How does a binder grip a surface where greasy side chains lie among charged ones? This site on the bacterial RQC P-site tRNA stabilizing factor mixes leucines and tryptophans with arginines, glutamates and exposed loop backbone. Covering the apolar groups is favorable, but any polar group stripped of its water needs a new partner.

The target sequence is: MRLDKFLQLTGLIKRRTLAKELCDAGRVKVNGKVAKPATEIRVGDLIEGEVGWERWEVRVLQIPKGSVPSNRRSEFVEVIRQERISLWEEI

The starting binder is a nanobody: QVQLVESGGGLVQAGGSLRLSCAASGNVFDFAIVGWYRQTPGSQRELVATIDVSGGPNAGNTNYVDSVKGRFTISGDNAKNTVYLQMSSLKPEDTAVYYCNLFYWDYYTGKIYSYWGQGTQVTVSS

Numbering is sequential along each chain rather than by an antibody scheme. All structures and outcomes here are computed, and none has been checked by experiment. Each mutant is compared with the working design, the best so far, and every swap is in the binder.

We begin with two CDR3 swaps, F103K and I112H. F103 only grazes target W53, while I112 rests against target W53 and L87. The result is a predicted gain, and this mutant becomes the working design. K103 reaches target I91, and H112 keeps the old packing while hydrogen bonding to the backbone of target G52. Either swap could be responsible.

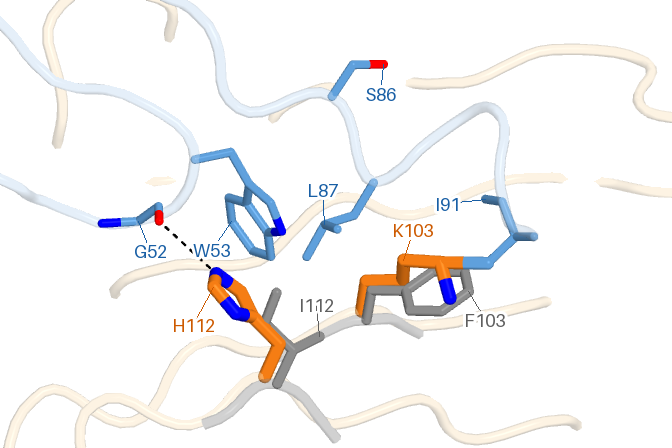
F103K and I112H near target G52, W53, L87 and I91, with old side chains gray, new ones orange and target residues blue. The close-ups each come from a single predicted structure, whose polar contacts are dashed; the text follows the consensus of the predictions, so the two can differ.

W105Y changes a CDR3 tryptophan that spreads over target L22, R27, V51, G52 and W53. Predicted affinity decreases, so W105 stays. The mutant cannot be placed reliably on the target, though a smaller ring would plausibly cover less of this patch.

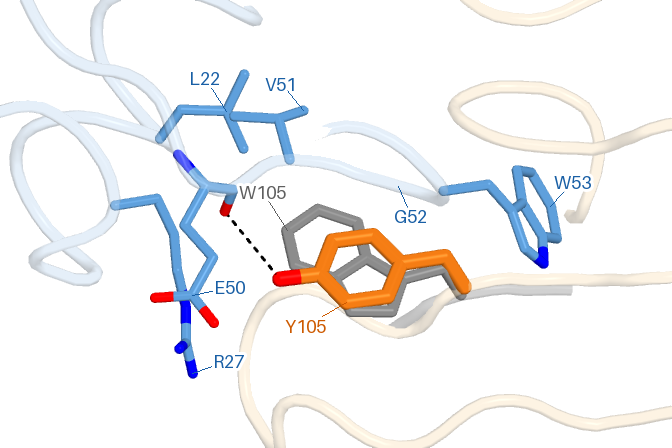
W105Y beside target L22, R27 and E50 through W53.

In CDR1, I33L swaps a residue lying against target W53 and W88 for its isomer. Predicted binding is essentially unchanged, and I33 is retained. Leucine touches target W53 and L87, apparently trading one apolar contact for a comparable one.

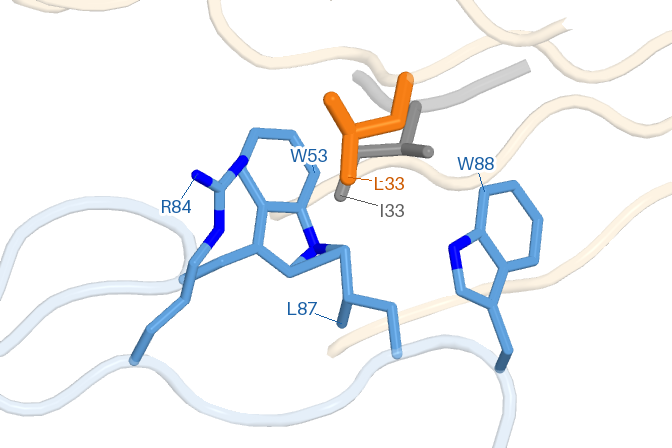
I33L near target W53, L87 and W88.

Now combine D30Q with H112L. In CDR1, D30 forms a salt bridge with target R15, touches L18 and sits near the like-charged E21; H112 bonds to the target backbone at G52. The mutant underperforms in silico. Both new residues keep the packing, but the salt bridge and hydrogen bond vanish, and either loss could matter.

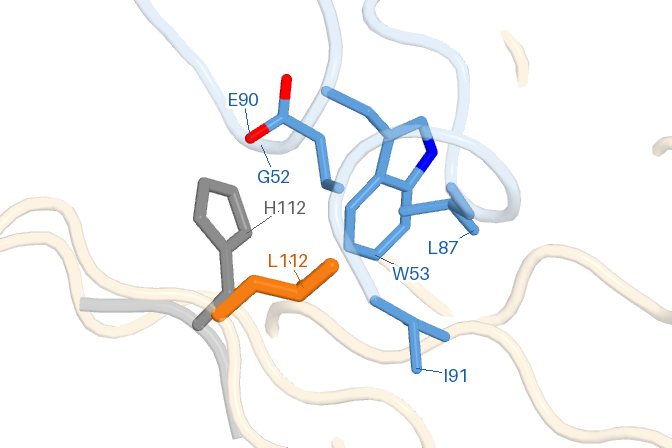
H112L beside target G52, W53 and L87.

D52A removes a CDR2 carboxylate that has no consistent contact with the target. It is predicted to impair binding. No dependable pose emerges, and the contacts offer no explanation.

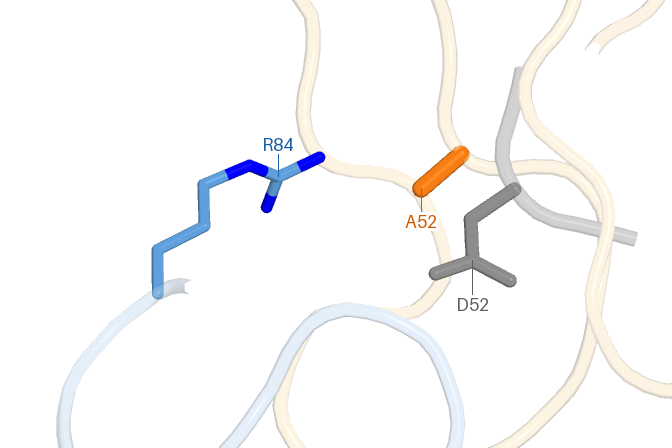
D52A with target R84.

N101Y puts a ring at a CDR3 position that also lacks a steady partner. This mutant is a poorer predicted binder and is set aside. Y101 reaches target I91, and binder K103 meets target L87, so added contacts alone do not tell us how a design will fare.

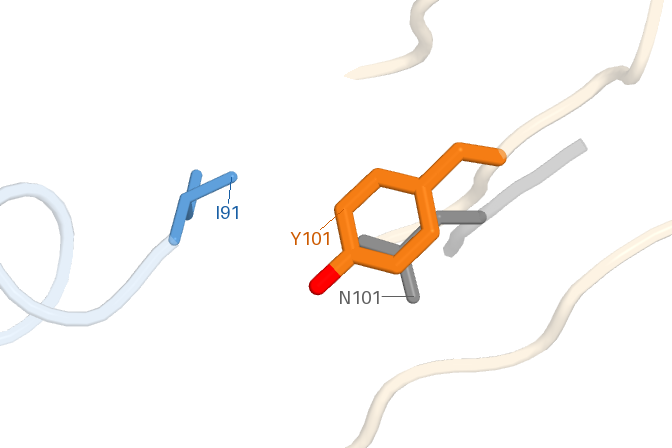
N101Y with target I91.

K103L and H112V make two CDR3 positions apolar. The lysine leans on target I91, and the histidine engages target G52, W53 and L87. Together they give a predicted loss. The modelled pose is uncertain, although valine's side chain cannot supply the histidine's hydrogen bond.

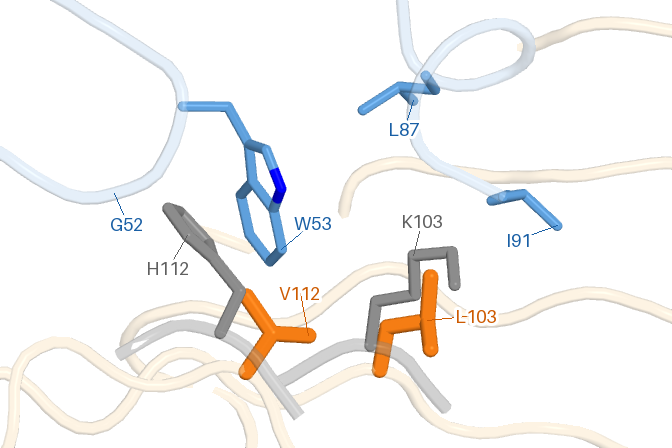
K103L and H112V near target G52, W53, L87 and I91.

P57M replaces a CDR2 proline that merely brushes target G11, L12 and R73. Predicted affinity increases, and M57 joins the working design. It nestles against target L12 and W56 and makes a backbone-to-backbone hydrogen bond with L12. Methionine offers both a flexible apolar chain and the backbone NH that proline lacks, and both may help.

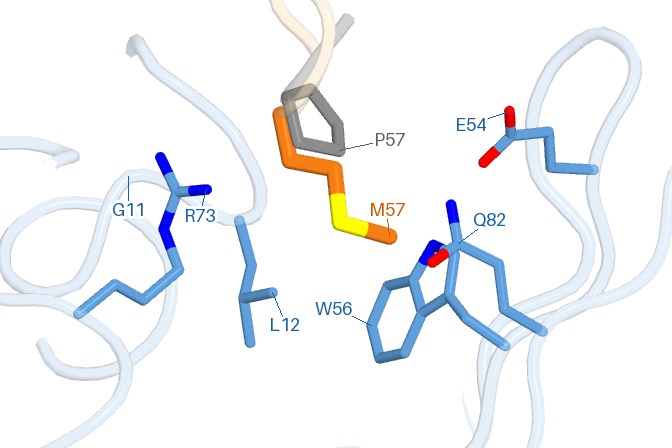
P57M among target G11, L12, W56 and R73.

W105F returns to the tryptophan spanning target L22, R27 and V51 through W53. The mutant underperforms the working design in silico. Phenylalanine holds target V51 through W53 but lets go of L22 and R27. Taken with the tyrosine result, this suggests that one ring is too small to bridge the patch.

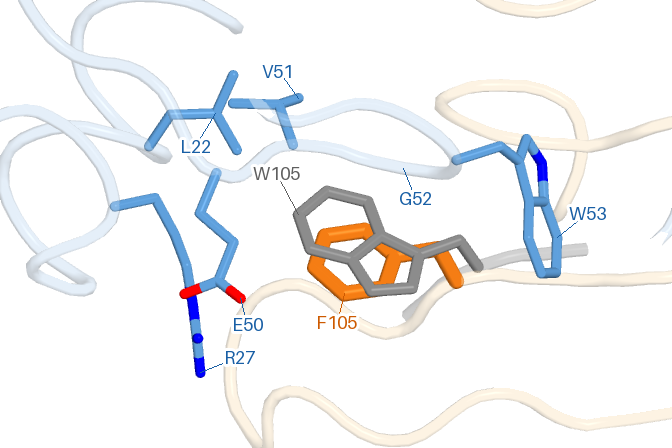
W105F beside target L22, R27 and E50 through W53.

K103V shortens a lysine that now lies against target W88. Binding is predicted to weaken, so K103 remains. Valine only skims target W53 and L87. Lysine's value may lie in its reach, since its methylene groups can pack while its charged tip stays in water.

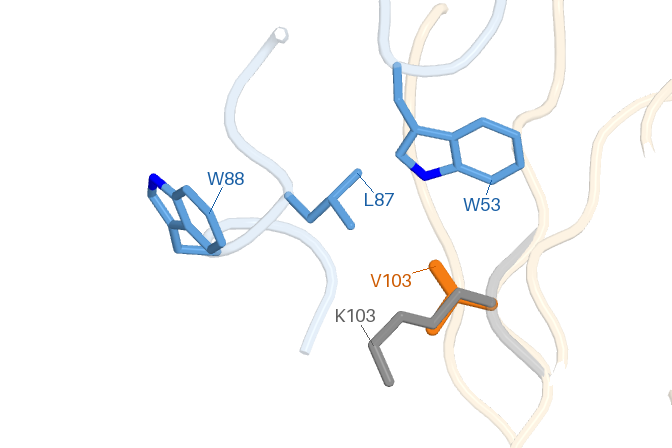
K103V near target W53, L87 and W88.

G56R adds a long, charged side chain to a CDR2 glycine in faint contact with target G11, L12 and K14. The outcome is a predicted loss. R56 meets target W53 and forms a salt bridge with E54, but it approaches target R84, and binder N58 loses its hydrogen bond to E54. Those costs probably outweigh the new ion pair.

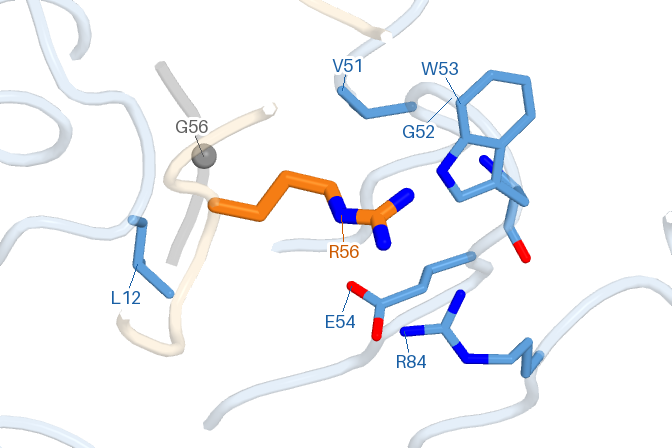
G56R near target W53, E54 and R84.

S54L and G56W enlarge that same glycine along with a serine that grazes target W53. Predicted affinity decreases sharply. L54 finds no steady partner, while the new tryptophan lies against target L12, W56, V58 and Q82. The backbone bonds from binder G55 to target K14 and binder M57 to target L12 both disappear, suggesting a displaced loop, though neither swap can be blamed alone.

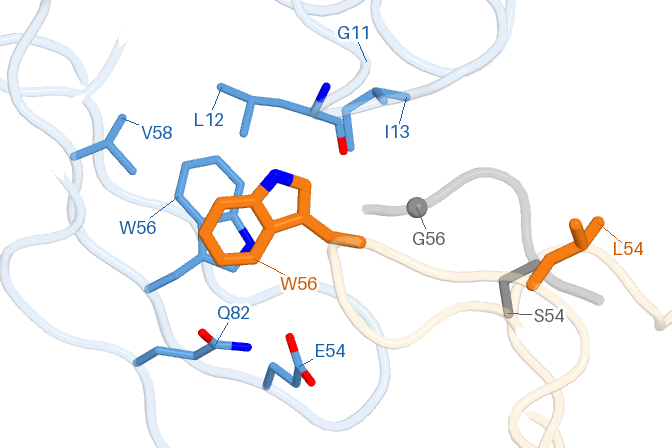
S54L and G56W with target L12, W56, V58 and Q82.

G56A adds just a methyl group to the glycine beside target G11, L12 and K14. This mutant outperforms the working design in silico and replaces it. Alanine keeps those light contacts and adds one with target V51, while binder Y107 gains target A25. The methyl may begin to fill an apolar space without disturbing the loop.

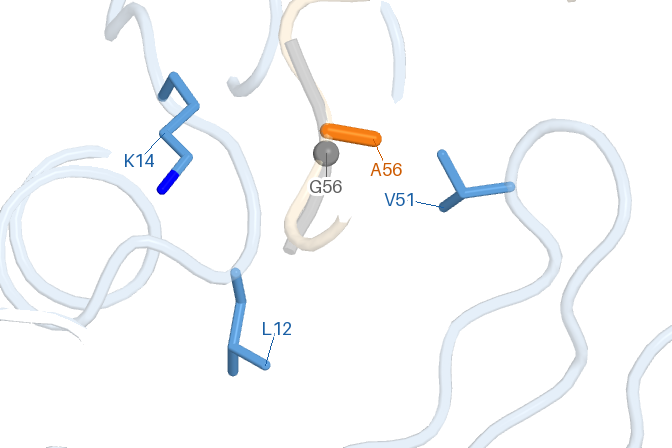
G56A beside target L12, K14 and V51.

Next door, G55V alters the glycine whose backbone bonds to that of target K14. It is predicted to impair binding, and G55 stays. Valine barely reaches target K14 and R15, the bond is gone, and binder M57 loses its hold on target L12. The loop probably needs a shape that a branched residue adopts poorly.

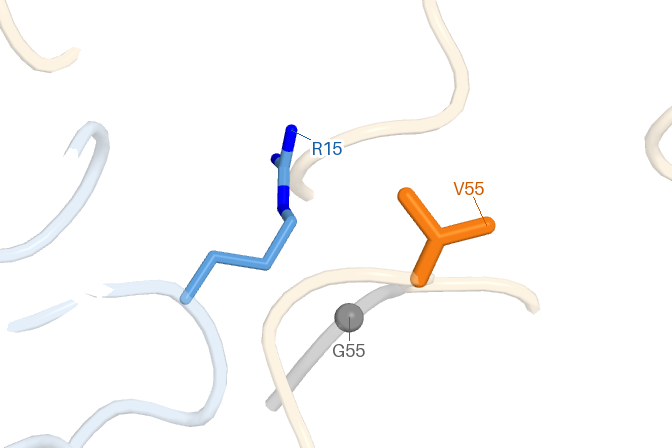
G55V near target R15, with the old binder laid onto the new pose.

H112I restores the starting residue where histidine touches target W53 and bonds to the G52 backbone. The mutant is a poorer predicted binder and is dropped. Isoleucine makes only glancing contact with target I85 and L87, which suggests that histidine's interactions are useful in this setting.

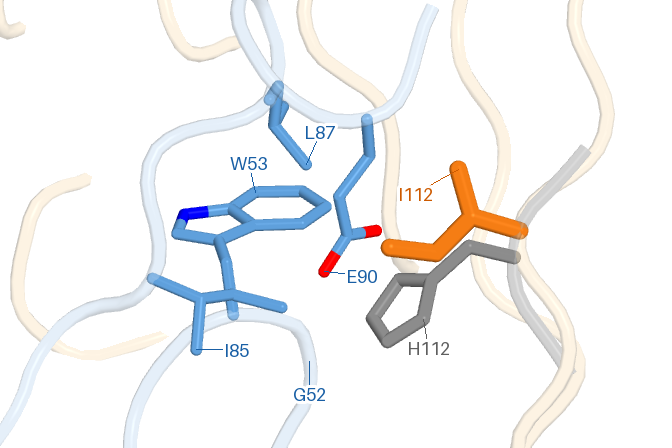
H112I near target G52, W53, I85 and L87.

Now pair A56F with H112I. A56 lightly touches target G11, L12, K14 and V51, and H112 still engages target G52 and W53. The pair is predicted to improve binding, and both swaps are carried forward. F56 settles against target L18, V51, G52 and W53, as binder F31 gives up target L22 and V51. I112 rests on target L87, and binder I33 and Y37 gain target W88. Because H112I alone is unfavorable, the phenylalanine likely drives the gain by filling the space that alanine only approaches.

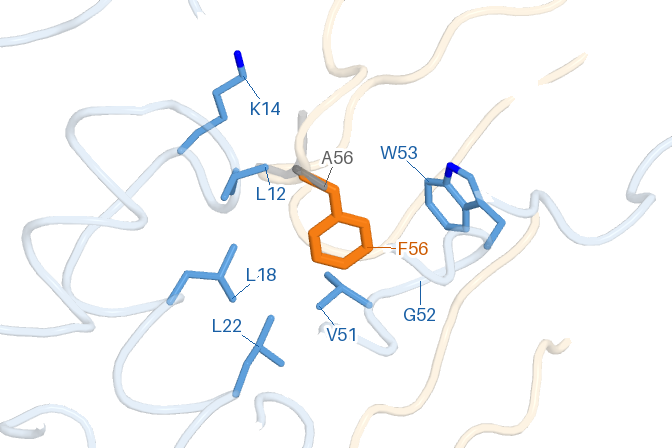
A56F among target L18, V51, G52 and W53.

A59P and W105R change a CDR2 alanine lying on target K14 and the tryptophan covering target L22, R27 and E50 through W53. A large predicted loss follows. The pose shifts, and P59 has no steady contact. R105 forms a salt bridge with target E50 but sits near target R27 and R55. Repulsion and lost aromatic packing are plausible causes, and the proline may contribute.

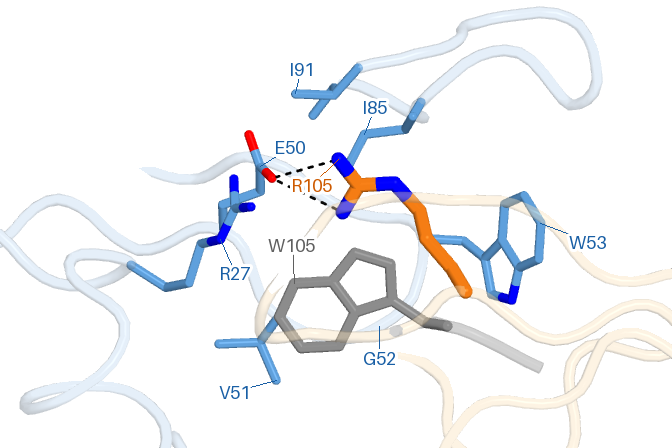
W105R near target R27, E50, W53 and I85.

The best design overall carries G56F, P57M and F103K, with position 112 back at isoleucine. It is a far better predicted binder than the start, and its interface is modelled with confidence.

Its sequence is: QVQLVESGGGLVQAGGSLRLSCAASGNVFDFAIVGWYRQTPGSQRELVATIDVSGFMNAGNTNYVDSVKGRFTISGDNAKNTVYLQMSSLKPEDTAVYYCNLKYWDYYTGKIYSYWGQGTQVTVSS

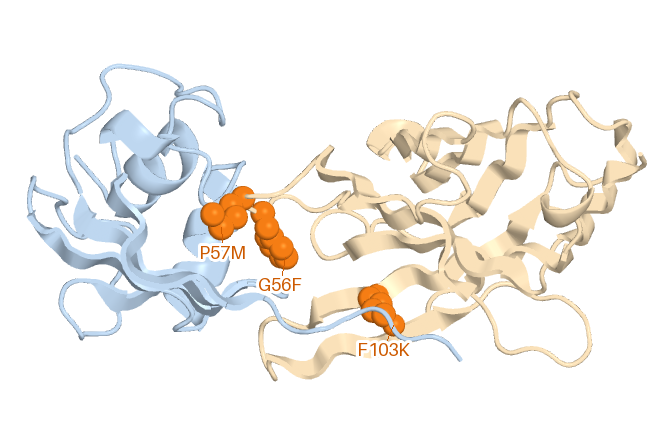
The final complex, with the target pale blue, the binder pale orange and side chains that differ from the start as orange spheres.

The predictions favor a binder that covers target V51 through W53 with aromatics: tryptophan at 105, extending to target L22 and R27, and phenylalanine at 56, extending to target L18. Glycine at 55 and methionine at 57 pair CDR2 with the target backbone at K14 and L12, while binder D30 answers the charge of target R15. The target's tail, from L87 to I91, is met by binder I33, the long chain of K103 and framework residues such as Y37. At 112, histidine is preferred alongside binder A56, but isoleucine is compatible with F56.

The predictions argue against smaller rings at 105, valine at 55 or 103, alanine at 52 and tyrosine at 101. They also disfavor designs that break the CDR2 backbone bonds, or that gain a salt bridge by placing an arginine beside the target's own arginines.